Nanobody mutants against the endoribonuclease ToxN

The target is the endoribonuclease ToxN from Pectobacterium atrosepticum: MKFYTISSKYIEYLKEFDDKVPNSEDPTYQNPKAFIGIVLEIQGHKYLAPLTSPKKWHNNVKESSLSCFKLHENGVPENQLGLINLKFMIPIIEAEVSLLDLGNMPNTPYKRMLYKQLQFIRANSDKIASKSDTLRNLVLQGKMQGTCNFSLLEEKYRDFGKEAEDTEEGE

The starting nanobody, numbered sequentially rather than by an antibody scheme: QLQLVESGGGLVQAGGSLRLSCTASGSTIFMGWFRQGPGKEREFVAYIIGDGGTIYYADSVKGRFTISRDNAKNTLYLQMNSLKSEDTAVYYCAAQAASNGGSVVWGKGTRVTVSS

Predicted starting complex, target first:
């Protein structure tokens, strides 16, 4: 697994259908969690699941929650490293995502945290994938709320970039 | 491409203060300050992370330096108080562009000299 960023044009397209898709145009430093994430494959769709740094409200999130996957340093559970926000995962087109090159980032505590997060994610990739698939299934059954509309986004996301080329019959 | 312009450097006596500014030409995921002293490698000073405004400081500047951002002006500030001769360096602004996969971009730097 690796970290990726996603284009703001694509995010704005998805927001036309689903207001649960995180805002890409927030003028603060506080919004880009929808821009950095991991890629998961679920039922023939690739998804970006957003990554977050630690926040106070994460302390109230149970490990059993399907809405997210909590991260800590391998072997150091007291060192909490934020979470993967599965409730806001979105289907992706490969052309609209880019690899985040950690090796090219400046040496900072942020870079070191990203490496520790990635180590934990790689050690738990099967659990993350299983939780993500379970969440999607429950949402499609109408048994979960407060997430992105996975079925609607899956219906619409491959049409990105075609509206200028298409007419009613696919012109 | 994202461009960064630093300002506010100069000569100041030990114990004094300076405020550095960095204006970005476009949207950024995060912004921060680095410095390079004579004969040293470039080192981290302070960062603001865009995931909720998380702030990091190097241990050597904690309690003396304050990082902040004016989102309306797309400008990052570094308030440097209680300056020491060890703070003498060229200070660089760094940011990651908000665009797809954005590279890390560096400003040209602004020189800070702390005299005893």
């Amino acid at each position: 697994m690796k970290f990726y960023t996603i284009s703001s044009k694509y995010i704005e397209y998805l927001k036309e259908f689903d207001d649960k898709v995180p805002n890409s145009e927030d003028p603060t430093y506080q919004n880009p969690k929808a821009f950095i994430g991991i890629v998961l494959e679920i039922q023939g769709h690739k998804y970006l699941a957003p990554l977050t740094s630690p926040k106070k409200w994460h302390n109230n999130v149970k490990e059993s929650s399907l809405s997210c996957f909590k991260l800590h340093e391998n072997g150091v559970p007291e060192n909490q490293l934020g979470l993967i926000n599965l409730k806001f995962m979105i289907p992706i087109i490969e052309a609209e995502v880019s690899l985040l090159d950690l090796g090219n980032m400046p040496n900072t505590p942020y870079k070191r945290m990203l490496y520790k997060q990635l180590q934990f994610i790689r050690a738990n990739s099967d659990k993350i994938a299983s939780k993500s698939d379970t969440l999607r299934n429950l949402v499609l059954q109408g048994k979960m709320q407060g997430t992105c509309n996975f079925s609607l986004l899956e219906e619409k996301y491959r049409d990105f970039g075609k509206e200028a080329e298409d007419t009613e019959e696919g012109e | 491409q994202l461009q960064l312009v630093e300002s506010g450097g100069g000569l100041v006596q030990a114990g004094g203060s300076l405020r550095l500014s960095c204006t970005a030409s476009g949207s950024t995921i995060f912004m921060g300050w680095f410095r390079q002293g004579p004969g040293k490698e470039r080192e981290f000073v302070a960062y603001i992370i865009g995931d909720g405004g998380t702030i990091y400081y190097a241990d050597s500047v904690k309690g003396r330096f304050t990082i902040s951002r004016d989102n309306a002006k797309n400008t990052l500030y570094l308030q440097m108080n209680s300056l020491k001769s060890e703070d003498t360096a060229v200070y660089y602004c760094a940011a990651q562009a908000a665009s797809n996969g954005g590279s890390v971009v560096w400003g040209k730097g602004t020189r800070v000299t702390v005299s005893s």

Every structure and every change in binding described here is a computed prediction, not a measurement.

1. Does swapping the nanobody's aspartate 51 to serine improve binding, or is it a liability? Neither; it is predicted to be neutral. This CDR2 swap trades a negative charge for a small hydroxyl group. Neither version can be placed reliably on ToxN, so there are no contacts to interpret, and the starting design remains the baseline, the best design so far.

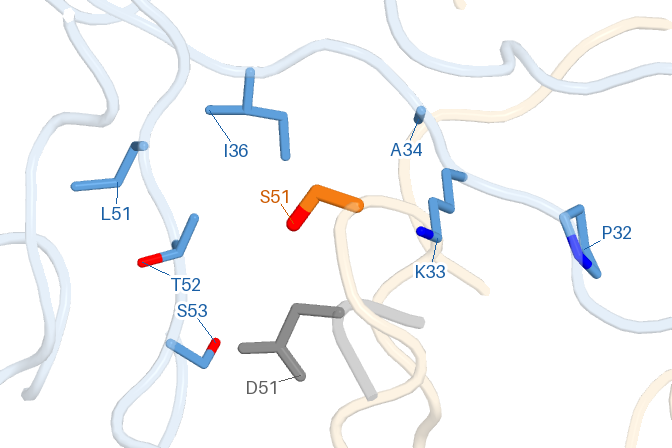
Aspartate 51 to serine, with the old side chain gray, the new one orange and ToxN residues, including Pro32, Ala34 and Ile36, blue. These views use one predicted model apiece and draw its polar contacts as dashes; only those that persist from model to model count as bonds in the text.

2. Does glycine 101 to threonine make the nanobody bind ToxN better? No, it is predicted to bind worse. A branched side chain restricts the backbone where glycine leaves it free, which may not suit CDR3, though the binding geometry is too uncertain to confirm that.

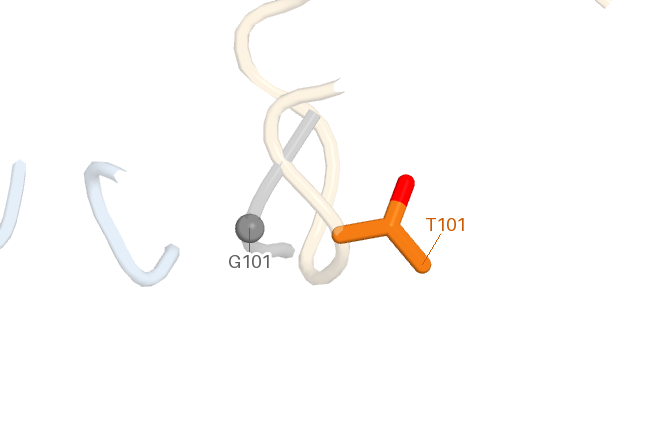
Glycine 101 to threonine, with the old nanobody laid onto the new pose and no ToxN residue close enough to draw.

3. Is binding better after phenylalanine 30 to isoleucine, tyrosine 56 to leucine and asparagine 100 to valine, or not? It is not; modelled binding is worse. The mutant gives up aromatic rings in CDR1 and at the edge of CDR2, along with a polar amide in CDR3. With no dependable pose and three swaps at once, none can be singled out.

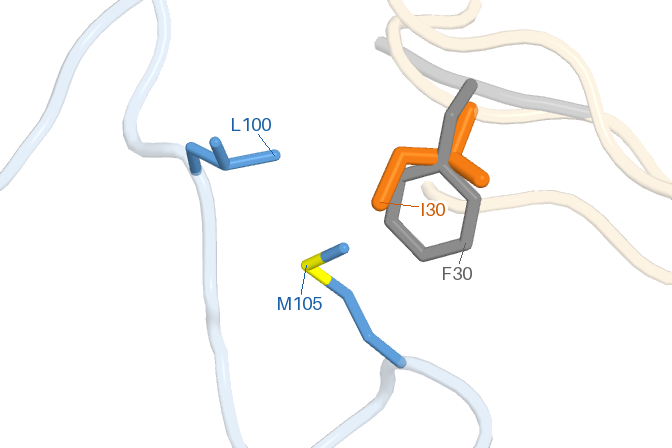
Phenylalanine 30 to isoleucine, with ToxN's Leu100 and Met105, the old nanobody overlaid on the new pose.

4. Does the asparagine 100 to proline mutant weaken or strengthen the association with ToxN? It probably weakens it, by the prediction. Proline stiffens the backbone and removes a hydrogen bond donor, which might disturb CDR3, but no trustworthy contacts are available to support the idea.

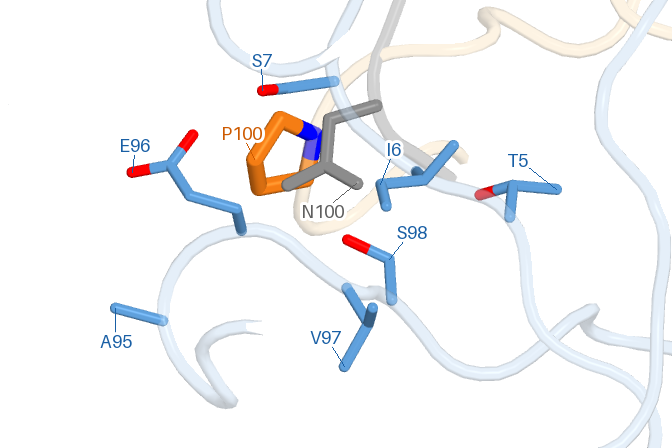
Asparagine 100 to proline, with ToxN's Thr5 to Ser7 and Ala95 to Ser98.

5. Does glycine 52 to threonine undermine whatever hold the baseline has on ToxN? No, predicted binding keeps pace. CDR2 seems to accept a small polar side chain here without benefiting from it. The nanobody's placement stays unresolved, and the swap is not kept.

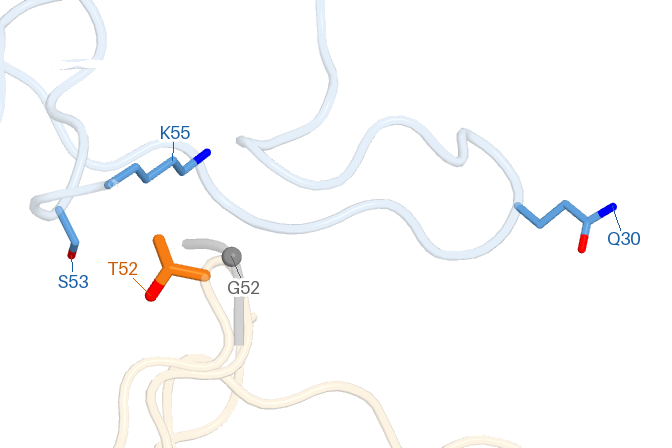
Glycine 52 to threonine, with ToxN's Gln30, Ser53 and Lys55.

6. Does glycine 52 to leucine favor or disfavor binding? It is computed to do neither. A larger, hydrophobic side chain fares like threonine and also leaves the pose in doubt, suggesting that position 52 matters little in this baseline. Glycine stays.

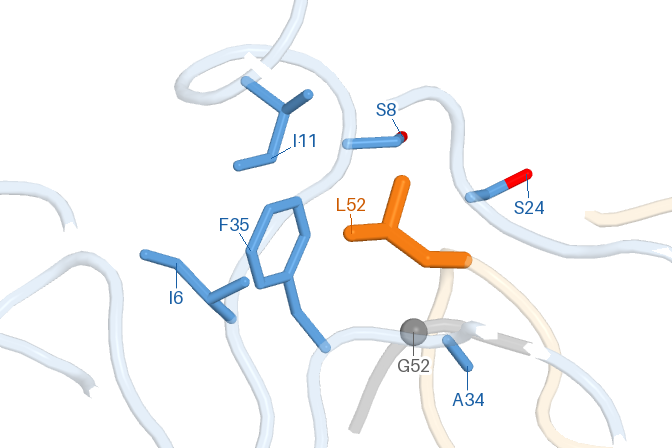
Glycine 52 to leucine, with ToxN's Ile6, Ile11 and Phe35, the old nanobody overlaid on the new pose.

7. Do isoleucine 49 to proline, asparagine 100 to proline and glycine 101 to serine improve binding, or are they a liability? Together they are a predicted liability. All three limit backbone freedom, one at the start of CDR2 and two in CDR3. Proline 100 is probably unfavorable alone and may contribute, but there is no credible interface from which to apportion the loss.

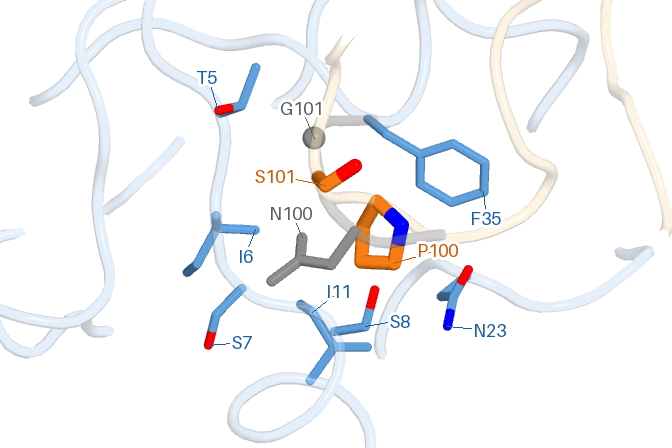
Asparagine 100 to proline and glycine 101 to serine, with ToxN's Thr5 to Ser8 and Phe35, the old nanobody overlaid on the new pose.

8. Do threonine 28 to isoleucine, methionine 31 to leucine and glycine 52 to serine make the nanobody bind better? No, its predicted binding is probably worse. Since position 52 tolerates threonine and leucine, the two swaps in the CDR1 region are the likelier cause. Neither is tested alone, however, and the pose remains unsettled.

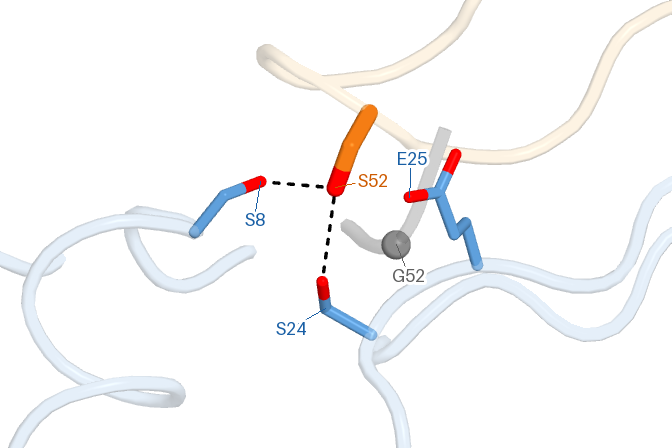
Glycine 52 to serine, with ToxN's Ser8, Ser24 and Glu25, the old nanobody overlaid on the new pose.

9. Is binding better after phenylalanine 30 to histidine, or not? Better, yes, in the prediction. The phenylalanine version has no reliable placement, whereas His30 in CDR1 rests against Tyr110, on a ToxN helix. Histidine keeps a flat ring but adds polar nitrogens, which plausibly suits a tyrosine, itself both aromatic and polar. This mutant becomes the baseline.

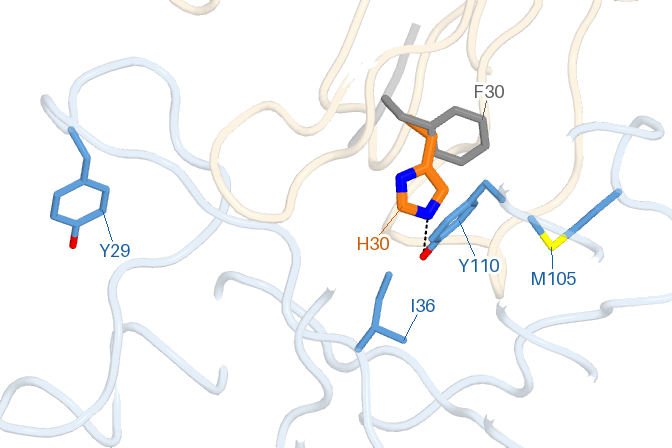
Phenylalanine 30 to histidine, with ToxN's Tyr29, Ile36, Met105 and Tyr110.

10. Does the isoleucine 29 to leucine mutant weaken or strengthen the association? It does neither, as modelled. In CDR1, Ile29 lies against ToxN's Ala34. Leucine, which branches farther from the backbone, keeps that contact, reaches the target's Pro32 and hydrogen bonds through its own backbone to Gln30. The nanobody also gains hydrogen bonds from the backbones of Gly50 and Gly52 to ToxN's Gln30 and Tyr29, respectively, and its Thr54 meets the target's Ser53. The contacts do not explain why these additions bring no gain, and the baseline stands.

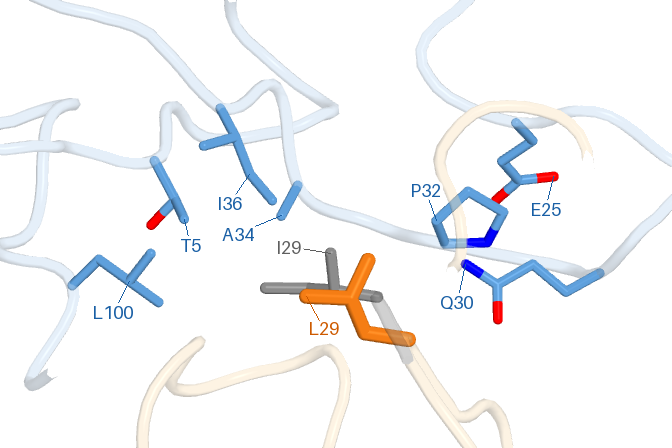
Isoleucine 29 to leucine, with ToxN's Gln30, Pro32, Ala34 and Ile36.

11. Does alanine 98 to leucine undermine what the baseline already does well? No, it is predicted to build on it. Ala98 in CDR3 only grazes ToxN's Glu25, while leucine settles against Thr5 and Ile36 on the target's strands. The longer side chain probably buries nonpolar surface that a methyl group cannot reach. Leu98 joins His30 in the baseline.

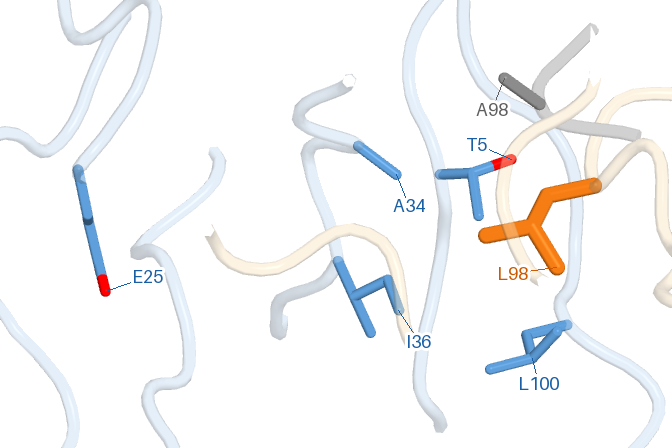
Alanine 98 to leucine, with ToxN's Thr5, Glu25, Ala34 and Ile36.

12. Do isoleucine 29 to leucine, aspartate 51 to serine and glycine 102 to asparagine favor or disfavor binding? They slightly favor predicted binding. In CDR3, Gly102 hardly reaches ToxN's Leu100, whereas asparagine fits against Leu100 and Thr5 and hydrogen bonds to Thr5 and the backbone of the target's Ser98 and Leu99. The pose shifts, and the nanobody's residue 29 moves from ToxN's Ala34 to Ile36. Its residue 51 trades a faint contact with the target's Pro32 for packing against Tyr29, while its Leu98 loses contact with Thr5 of ToxN. An amide is well suited to pairing with strand backbone, and the other two swaps are neutral alone on earlier baselines, but no mutant isolates Asn102, so the credit is shared. All three are carried forward.

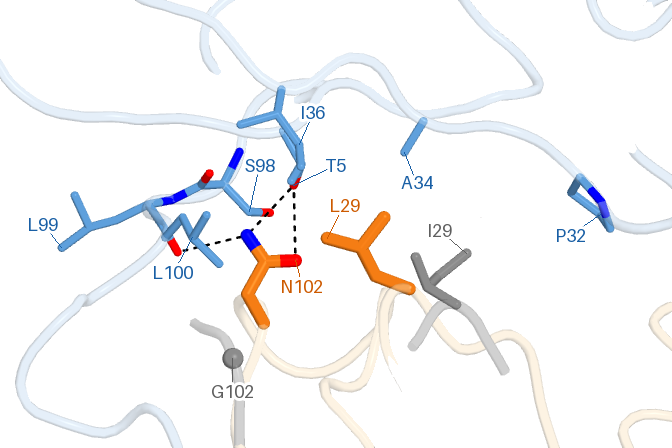
Glycine 102 to asparagine and isoleucine 29 to leucine, with ToxN's Thr5, Ile36 and Ser98 to Leu100.

13. Does serine 51 to glycine improve binding, or is it a liability? Neither; the computed effect is neutral. Serine sits against ToxN's Tyr29, while glycine merely brushes Glu25, Pro27 and Pro32. As the pose adjusts, the nanobody's Leu29 meets the target's Glu25, its Arg69 meets Pro27, and its Asn71 hydrogen bonds to that proline's backbone. Meanwhile its Asn102 loses the bond to the backbone of ToxN's Ser98. Gains and losses may cancel, and Ser51 stays.

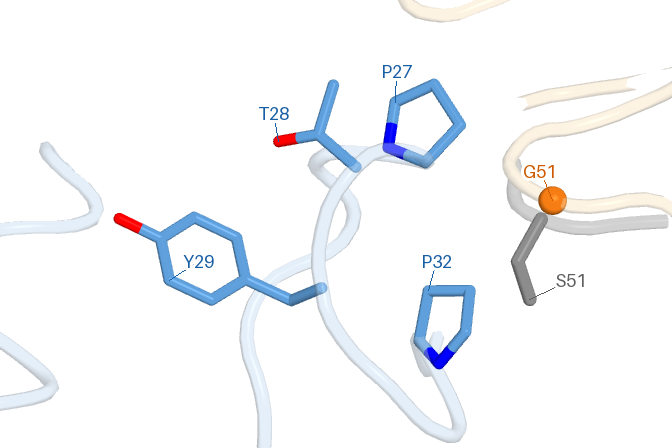
Serine 51 to glycine, with ToxN's Pro27, Thr28, Tyr29 and Pro32.

14. Do leucine 29 to threonine, tyrosine 47 to leucine and glutamine 96 to phenylalanine make the nanobody bind better? No, it is expected to bind worse. Leu29 presses against ToxN's Ile36, but threonine only skims Ala34. At framework position 47, leucine keeps the tyrosine's contacts with the target's Thr108 and Tyr110 but loses Pro106. In CDR3, Phe96 lies against ToxN's Met105 and Pro106, where glutamine scarcely meets Leu100 and Met105. The nanobody shifts, gaining hydrogen bonds from Ser27 to the target's Glu25 and from Ser51 to the backbone of the target's Asp26. Its Asn102, however, loses both packing and hydrogen bonding with ToxN's Thr5, as well as the bond to the Ser98 backbone. These losses appear to outweigh the gains, though no single swap can be blamed, and none is kept.

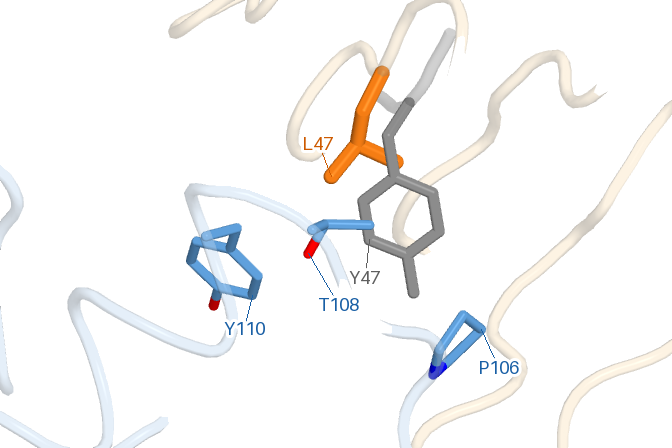
Tyrosine 47 to leucine, with ToxN's Pro106, Thr108 and Tyr110.

The best design overall is mutant 12, which differs from the start by Leu29, His30, Ser51, Leu98 and Asn102. It is predicted to bind far better than the start, and its interface is modelled with moderate confidence.

Its sequence is: QLQLVESGGGLVQAGGSLRLSCTASGSTLHMGWFRQGPGKEREFVAYIIGSGGTIYYADSVKGRFTISRDNAKNTLYLQMNSLKSEDTAVYYCAAQALSNGNSVVWGKGTRVTVSS

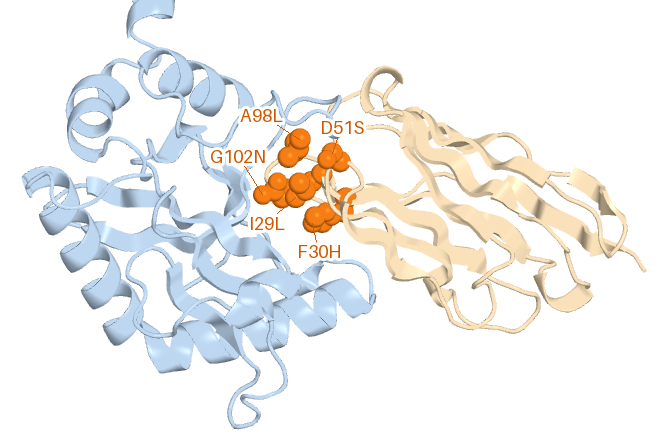
The whole final complex, with ToxN pale blue, the nanobody pale orange and the side chains that differ from the start as orange spheres.

What does ToxN want from a binder? The predictions favor aromatic and hydrophobic cover over the target's loop and helix from Pro106 to Tyr110. The nanobody supplies it through Phe34, Phe44, Tyr47, Ile49, Tyr56, Val104 and Trp106, although none of these is tested alone. At position 30 they favor a polar ring over phenylalanine: in the final model, His30 both rests against ToxN's Tyr110 and hydrogen bonds to it.

They also favor sizeable aliphatic side chains by the target's Ala34 and Ile36, with leucine preferred to alanine at nanobody position 98 and either leucine or isoleucine serving at 29. An amide at 102 appears to suit ToxN's Thr5 and the backbone of Ser98 and Leu99, while the nanobody's Asn71 and Asn74 meet the target's Asn31. Nanobody positions 51 and 52 tolerate every single swap tried.

The predictions argue against threonine at 101 and probably proline at 100. On the weaker evidence of combined swaps, they also discourage replacing the tyrosines at 47 and 56 with leucine, or placing threonine at 29 or proline at 49. Extra contacts with ToxN's stretch from Glu25 to Pro32 are no assurance of better predicted binding.